Antibody Fv against an Acinetobacter Sel1 repeat family protein

Target sequence: MDKQRVFFCGNYLIEKREKSQIKKNAKAGDVKSMLDLARYYYANKKIKKTIKYADLAALRQGSYTQYEVGIFYFQLEIHYKAVFWLTIAAKNGDLDAIEDIKSIYNINLNFSNNFKDAA

Starting Fv: VH: QVQLQQSGAELARPGASVKLSCKASGYTFTDYPMQWLKQRPGQGLEWIGAIDPDDGVTKFTQKFKDKATLTADKSSTTAYMQLSSLASEDSAVYYCARPSRFWLNYHYWGQGTTLTVSS VL: QAVVTQESALTTSPGETVTLTCRSSTGAITTSNYANWVQEKPDHLFTGLIGGTSRRSPGVPARFSGSLIGDKAALIITGAQTEDEAIYFCALLYNNVFVFGGGTKLTVL

Backbone model:
Amino acid sequence: MDKQRVFFCGNYLIEKREKSQIKKNAKAGDVKSMLDLARYYYANKKIKKTIKYADLAALRQGSYTQYEVGIFYFQLEIHYKAVFWLTIAAKNGDLDAIEDIKSIYNINLNFSNNFKDAA
Amino acid sequence: QVQLQQSGAELARPGASVKLSCKASGYTFTDYPMQWLKQRPGQGLEWIGAIDPDDGVTKFTQKFKDKATLTADKSSTTAYMQLSSLASEDSAVYYCARPSRFWLNYHYWGQGTTLTVSS
Amino acid sequence: QAVVTQESALTTSPGETVTLTCRSSTGAITTSNYANWVQEKPDHLFTGLIGGTSRRSPGVPARFSGSLIGDKAALIITGAQTEDEAIYFCALLYNNVFVFGGGTKLTVL
Repeated sequence: MDKQRVFFCGNYLIEKREKSQIKKNAKAGDVKSMLDLARYYYANKKIKKTIKYADLAALRQGSYTQYEVGIFYFQLEIHYKAVFWLTIAAKNGDLDAIEDIKSIYNINLNFSNNFKDAA
Repeated sequence: QVQLQQSGAELARPGASVKLSCKASGYTFTDYPMQWLKQRPGQGLEWIGAIDPDDGVTKFTQKFKDKATLTADKSSTTAYMQLSSLASEDSAVYYCARPSRFWLNYHYWGQGTTLTVSS
Repeated sequence: QAVVTQESALTTSPGETVTLTCRSSTGAITTSNYANWVQEKPDHLFTGLIGGTSRRSPGVPARFSGSLIGDKAALIITGAQTEDEAIYFCALLYNNVFVFGGGTKLTVL
């Protein structure tokens, strides 16, 4: 597995032939491997496993990963999941999530003075 | 508010080196690659390169591969570009910019740093 | 290295629809090129208008739209205004490197 991050986040497809190592790492809690597995299962038309690993990744890390998972679901046209994770990322202060939920879904989030980022 | 504050104008002699800075604030510095662009008087924009501040990985347009060196300091949230072996064609305004992560919109720009190379 | 080509200049009038185009030397532009449109106004005032082919940046007026038309990327200004007089750059992504076009000078009037 290549350890480098993509320069242009959110749009790089990481395709590796080392499925067994990726699966082992994801089961050990590695979030990047969870995202790789979600992409692998989507390419193999296993939608339930796709959602399982994408949701696990977003639950295990902060707003950066929540944004990536939200965009992943948007690309897959699983819009209720995209809105869910983009909303969570935006409420945690992710600037791209705030902009994208507005521009993609026409949702304007209002934050009260009592609302704080969870991250 | 997202801000990219660039260092002040530079005057240099041919053959010297200069190090330009771009101080970022208002967002998580390590979440976004920083890009650098060049504009000579009366000419269009040239893309120089990008750095991912999280791991230091860089990419360059071939023309600038041996001219520019990009670094980033996480603790000061500052990106740097060093230009070496300066020549008159290096006289230009240099910009840092931080695109969005998915759509790659050029949302935020530094104010520019003017470099003048003269003998 | 890929070459990105734009019209050098276009003239339009207030209220008219004008289309600026962007062509790639490598073939048809696709969504994988993440076509960007950047506006330059006097004193080096840069504004990112469009990214990802068609996605408007926050605060950019709705009269600006982006699309793919045939093999090219296009910036469409529906109902041009006098303040839209500017230089417009197209940028295309190739293997994690952006290449900018030479810019189109749009004159309004």

The starting Fv covers a site with an acidic patch (target D94 and D96) and a largely hydrophobic surface (target Y67, I71, F74 and I104). In CDR-H3, heavy-chain R101 meets the acids, while F102 and W103 cover the hydrophobic surface. Numbering is sequential along each chain. All structures and binding outcomes here are computed predictions, with no assay behind them.

Each candidate is made from, and compared with, the parent sequence, meaning the best design so far. Edits carry forward only where stated.

1. With heavy-chain D54E+F102V+L104M, the Fv is predicted to bind more loosely. In the parent sequence, heavy-chain D54 forms a salt bridge with target R5, F102 rests on target Y67, I71, F74 and Q75, and L104 on target F8. The candidate has no reliable placement. Valine may be too small to replace the ring, but its effect is not isolated.

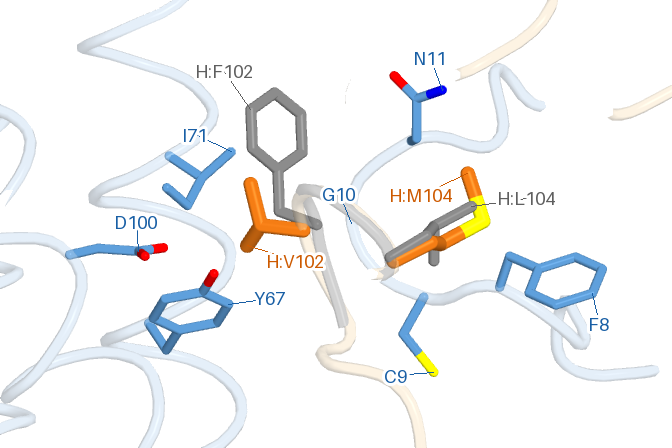
Heavy-chain F102V+L104M overlaid on the parent pose near target F8, Y67 and I71, with old side chains gray, new ones orange and target residues blue. In every panel, a dashed line is a polar contact in that particular model; the text goes by what most predictions agree on, which may be fewer bonds.

2. The heavy-chain A50G+V57T+S100T change is predicted to hurt binding. The original residues contribute little directly: A50 has no stable contact, V57 grazes target Q4, and S100 grazes target D96. The new pose is uncertain, and these contacts do not explain the loss.

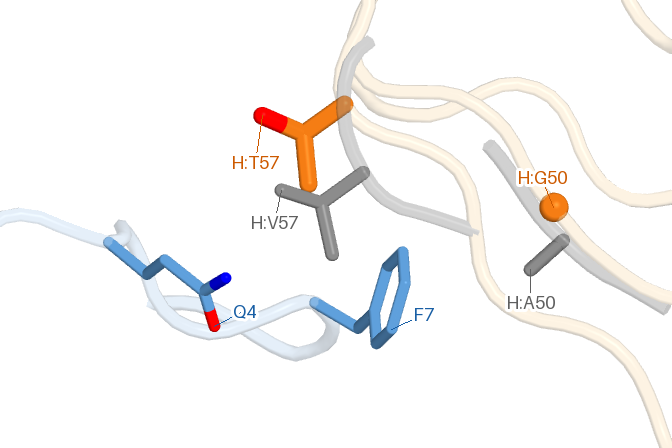
Heavy-chain A50G+V57T overlaid on the parent pose near target Q4 and F7.

3. For the Fv carrying heavy-chain P33Q, predicted association is favored over the parent sequence. Neither residue at this CDR-H1 position holds a target contact. The pose shifts, and heavy-chain D54 stops packing against target R5. Removing proline may let the loop settle differently, though the contacts give no clear reason for the gain. The edit carries forward.

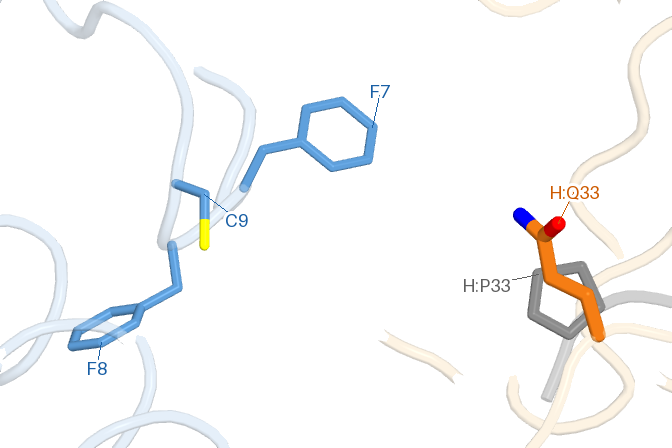
Heavy-chain P33Q near target F7, F8 and C9.

4. The heavy-chain D31V+Y32R+R101Y form is predicted to grip about as tightly as the parent sequence. It gives up the R101 salt bridges to target D94 and D96 and the Y32 hydrogen bond to target D96. In a different pose, the new Y101 lies against target L35 and R39 and hydrogen-bonds to target D36, which may compensate. Heavy-chain V31 and R32 make little or no contact.

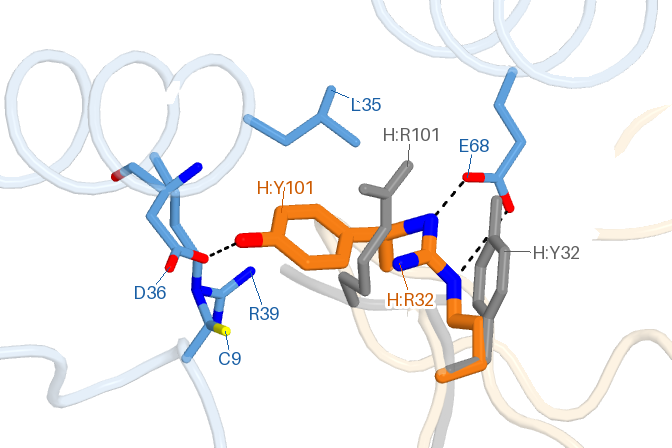
Heavy-chain Y32R+R101Y near target L35, D36 and R39, with the parent overlaid on the candidate's pose.

5. With heavy-chain S100R+W103F+H107A, the Fv is expected to bind far more loosely. The original W103 covers target F74 and I104 and hydrogen-bonds to target D100, while heavy-chain S100 and H107 only skim the surface. No dependable pose emerges. Arginine may crowd the loop where serine fits, but the edits cannot be separated here.

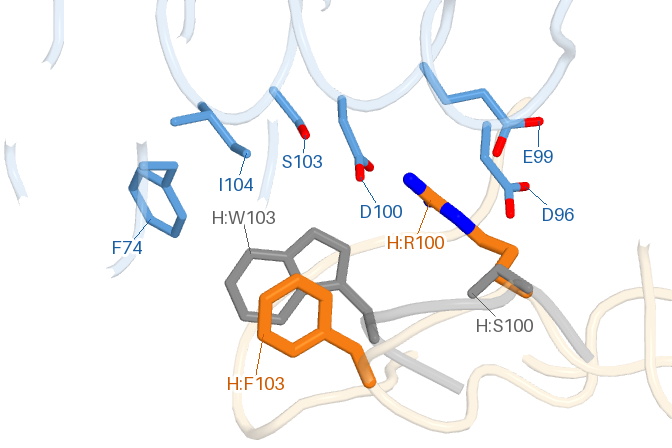
Heavy-chain S100R+W103F overlaid on the parent pose near target F74, D96, D100 and I104.

6. The heavy-chain R98K+F102Y + light-chain R55H change is predicted to help binding. As the pose shifts, heavy-chain Y102 keeps its ring on target Y67 and I71 and adds a hydrogen bond to target Q75, but leaves target C9 and F74. Light-chain H55, in CDR-L2, hydrogen-bonds to the side chain of target S103, where arginine reaches the backbone. Heavy-chain K98 stays peripheral. The new polar contacts may contribute, and all three edits carry forward.

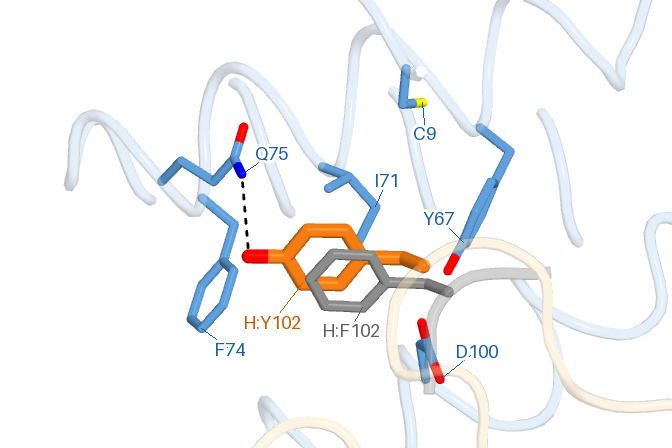
Heavy-chain F102Y near target Y67, I71, F74 and Q75.

7. For the Fv carrying heavy-chain T30S+Y32F+Y108H, computed association is disfavored relative to the parent sequence. Heavy-chain F32 still touches target D96 but loses the tyrosine's hydrogen bonds to it, and heavy-chain H108 loses the bond to target E99. Position 30 has no stable contact either way. The pose shifts, and the loss suggests that these acids favor hydroxyl partners.

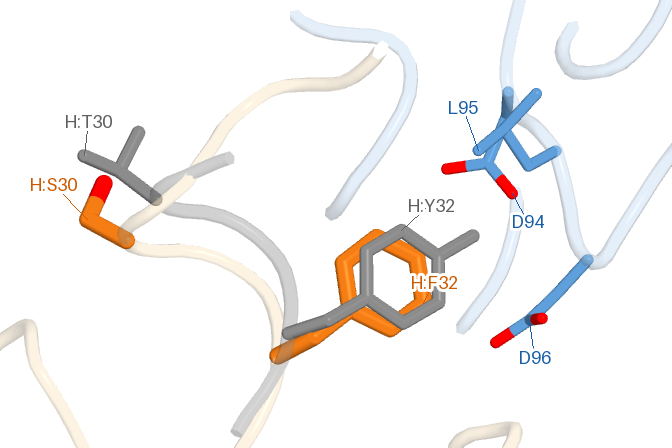
Heavy-chain T30S+Y32F near target D94, L95 and D96.

8. The heavy-chain Y102F+L104K + light-chain H55Q form is predicted to grip more tightly. In a shifted pose, the restored F102 trades the hydrogen bond to target Q75 for packing on target F74. Heavy-chain K104 gives up leucine's contact with target F7. Light-chain Q55 hydrogen-bonds to target D100 as well as S103; its amide can both donate and accept, making it a plausible contributor. All three edits carry forward.

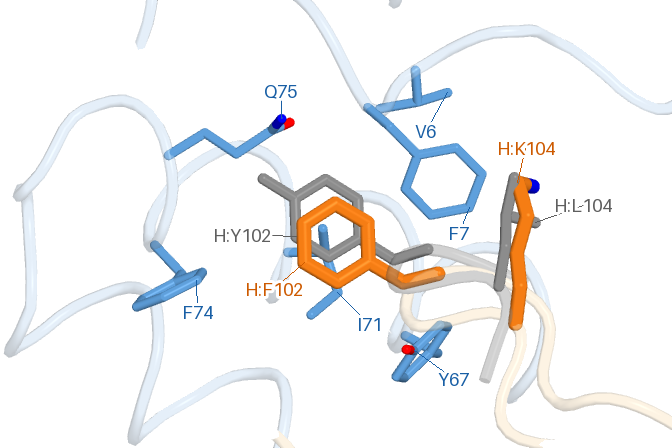
Heavy-chain Y102F+L104K near target F7, Y67, F74 and Q75.

9. With heavy-chain D31L+K98W+R101Q, the Fv is predicted to bind more loosely. It sits differently, with L31 against target V31, K32, L35 and Q61, W98 against target Y64, and Q101 against target R39. This packing apparently fails to make up for the lost salt bridges to target D94 and D96.

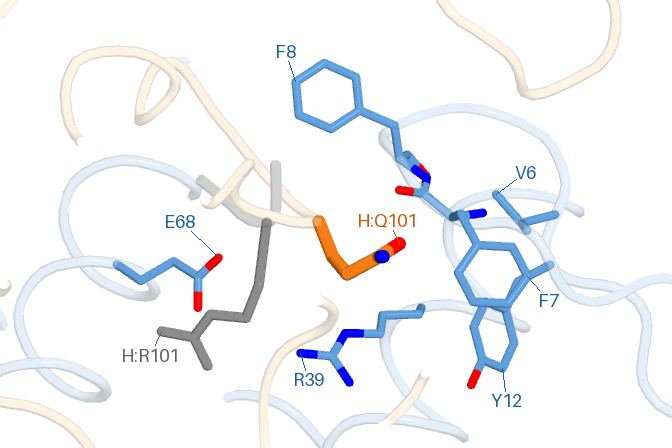
Heavy-chain R101Q near target R39 and E68, with the parent overlaid on the candidate's pose.

10. The heavy-chain F102S change is predicted to hurt binding severely. Phenylalanine spans target Y67, I71, F74 and Q75, whereas the serine variant cannot be placed reliably. This lone edit shows that the position matters, probably because a small polar side chain leaves the hydrophobic surface uncovered.

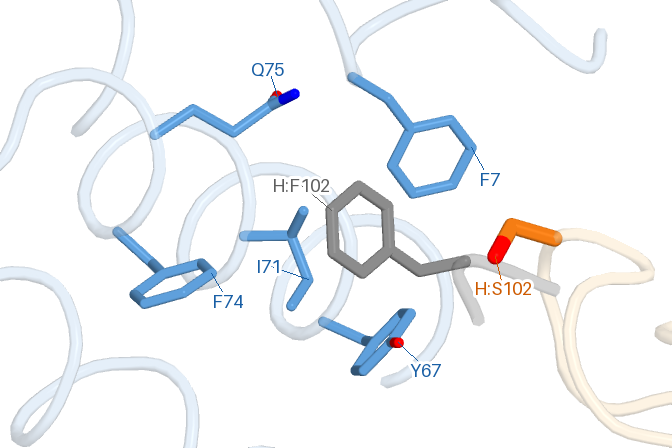
Heavy-chain F102S overlaid on the parent pose near target Y67, I71, F74 and Q75.

11. For the Fv carrying heavy-chain Y32F+F102W + light-chain R56N, predicted association is strongly disfavored. The edits remove the hydroxyl facing target D96, enlarge the ring on target Y67 and I71, and replace an arginine that only brushes target S103. Lost hydrogen bonding and crowding are both possible, but the pose is too uncertain to tell.

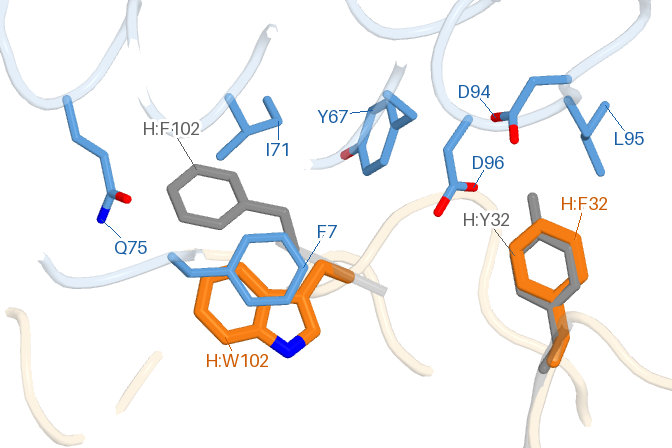
Heavy-chain Y32F+F102W overlaid on the parent pose near target Y67, I71 and D96.

12. The heavy-chain S100K+R101H+Y108K form is expected to grip far less tightly. It lacks the arginine paired with target D94 and D96 and the tyrosine bonded to target E99, and finds no convincing pose. Histidine is shorter than arginine and mostly neutral, and positive charge added elsewhere seems to be no substitute.

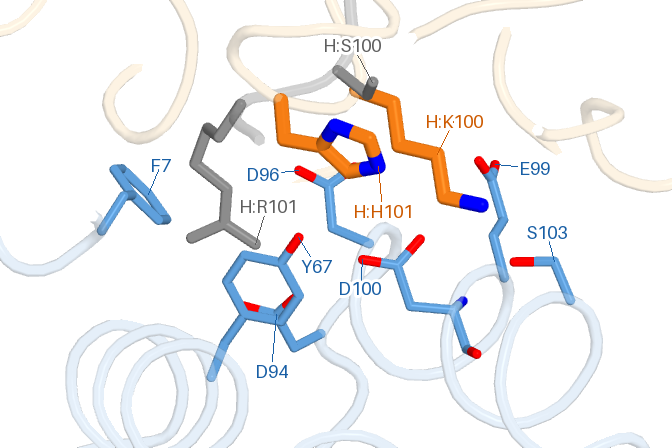
Heavy-chain S100K+R101H overlaid on the parent pose near target D94, D96 and E99.

13. With heavy-chain W103E, the Fv is predicted to bind far more loosely. Tryptophan lies on target F74 and I104 and donates a hydrogen bond to target D100. The new pose is unresolved, but glutamate would likely lose that packing and bring a negative charge beside the aspartate.

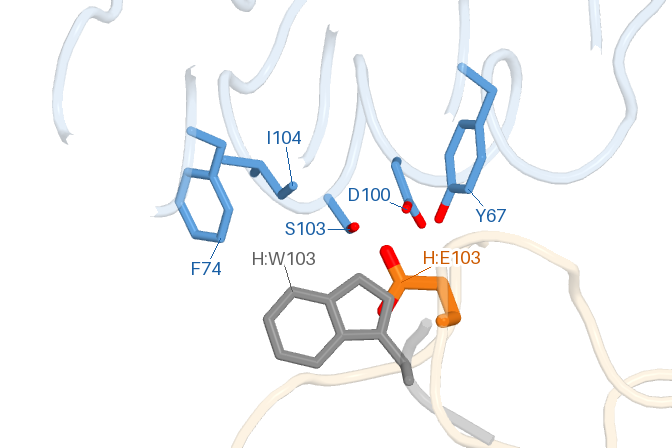
Heavy-chain W103E overlaid on the parent pose near target F74, D100 and I104.

14. The heavy-chain K98H+S100K+W103R change is predicted to hurt binding greatly. The original K98 and S100 lie at the fringe of target D96, while W103 supplies hydrophobic packing. Although arginine could in principle pair with target D100, no trustworthy pose results. Losing the ring, crowding heavy-chain position 100, or both may be responsible.

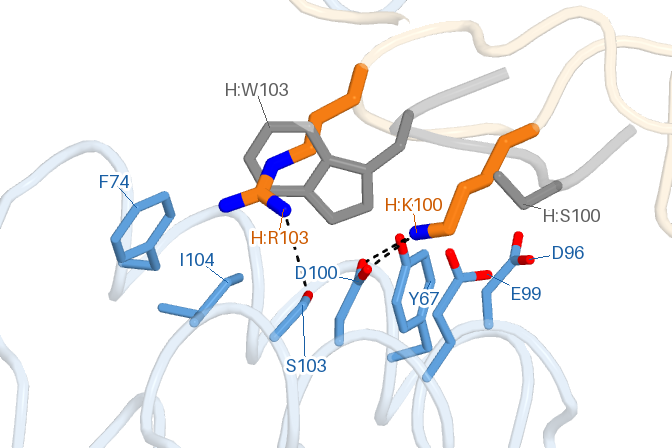
Heavy-chain S100K+W103R near target F74, D96, D100 and I104.

15. For the Fv carrying heavy-chain W103F + light-chain N96D, computed association is favored over the parent sequence. Heavy-chain F103 sits against target D100 and I104, without tryptophan's hydrogen bond or its contact with target F74. Light-chain position 96, in CDR-L3, has no stable contact before or after. A smaller ring appears sufficient, though the contacts do not explain the gain. Both edits carry forward.

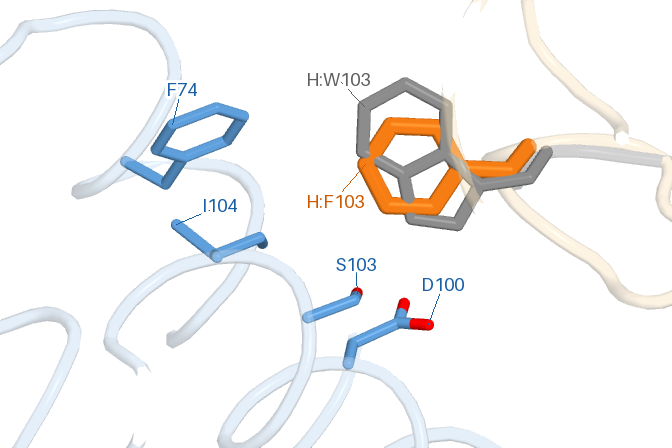
Heavy-chain W103F near target F74, D100, S103 and I104.

16. The heavy-chain R101N+F103R + light-chain Q55Y form is predicted to grip far less tightly. It replaces the arginine on target D94 and D96, the ring on target I104, and the amide bonded to target D100 and S103. With no credible pose, the loss cannot be assigned to any one edit.

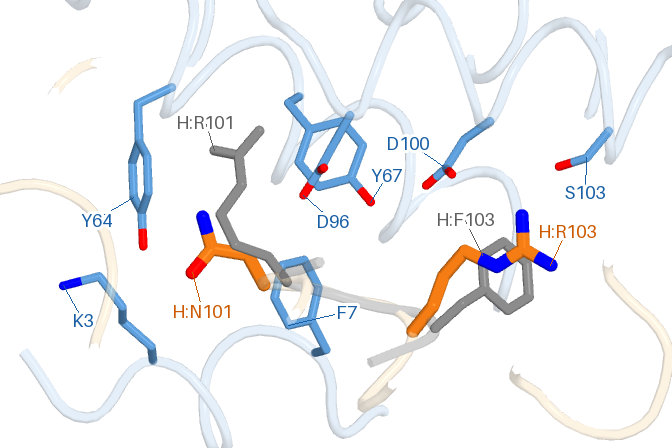
Heavy-chain R101N+F103R overlaid on the parent pose near target Y64, Y67, D96 and D100.

17. With heavy-chain Y32N+K104S + light-chain P58N, the Fv is expected to bind far more loosely. Heavy-chain N32 loses the tyrosine's hold on target D96, and heavy-chain position 104 remains without a stable contact. In a different pose, light-chain N58 meets target Y67 and I71, whereas proline rests on target E99. These new contacts seem a poor exchange for the earlier arrangement.

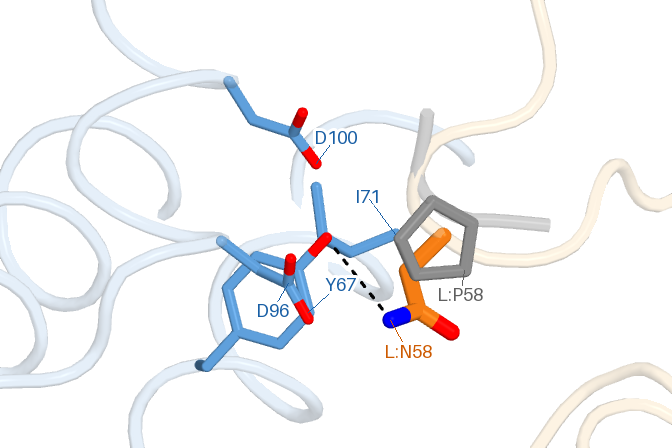
Light-chain P58N near target Y67 and I71, with the parent overlaid on the candidate's pose.

The best design is candidate 15: VH: QVQLQQSGAELARPGASVKLSCKASGYTFTDYQMQWLKQRPGQGLEWIGAIDPDDGVTKFTQKFKDKATLTADKSSTTAYMQLSSLASEDSAVYYCAKPSRFFKNYHYWGQGTTLTVSS VL: QAVVTQESALTTSPGETVTLTCRSSTGAITTSNYANWVQEKPDHLFTGLIGGTSQRSPGVPARFSGSLIGDKAALIITGAQTEDEAIYFCALLYNDVFVFGGGTKLTVL

It differs from the start by heavy-chain P33Q+R98K+W103F+L104K and light-chain R55Q+N96D. It is predicted to bind far better than the starting Fv, and its interface is modelled with confidence.

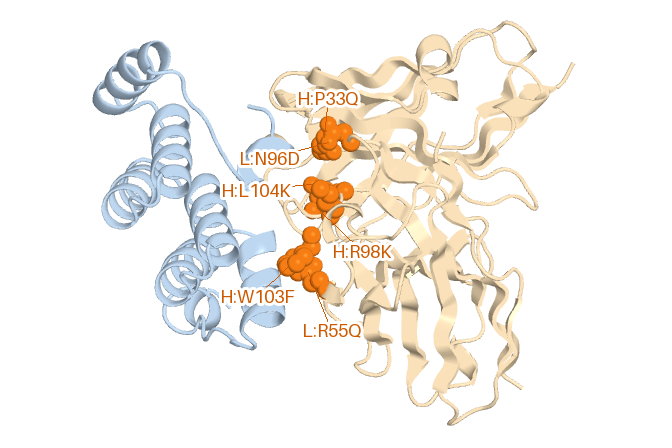
The whole final complex, with the target pale blue, the Fv pale orange and side chains that differ from the start as orange spheres.

The predictions favor an interface built on heavy-chain positions 101 to 103. Arginine at 101 pairs with target D94 and D96 while lying against target Y64 and Y67. Position 102 suits phenylalanine or tyrosine, covering the helical surface around target Y67, I71 and Q75. Position 103 suits an aromatic ring against target I104, with phenylalanine in the best design.

Around this core, the favored designs offer hydrogen-bond donors to the target's acids: heavy-chain Y32 to target D96, and light-chain Q55 to target D100 and the nearby S103. At the edges of the final model, light-chain P58 rests on target E99, and heavy-chain D52 and the T30 backbone hold target K3.

The clearest things to avoid are serine at heavy-chain 102 and glutamate at 103. Combined edits also argue, less directly, against valine or tryptophan at heavy-chain 102, arginine at 103, and anything larger than serine at 100. No candidate replacing heavy-chain Y32 or R101 improves predicted binding, and the only one to break even takes a different pose. Although the site is acidic, the predictions favor a well-placed arginine beside aromatic packing over simply adding positive charge.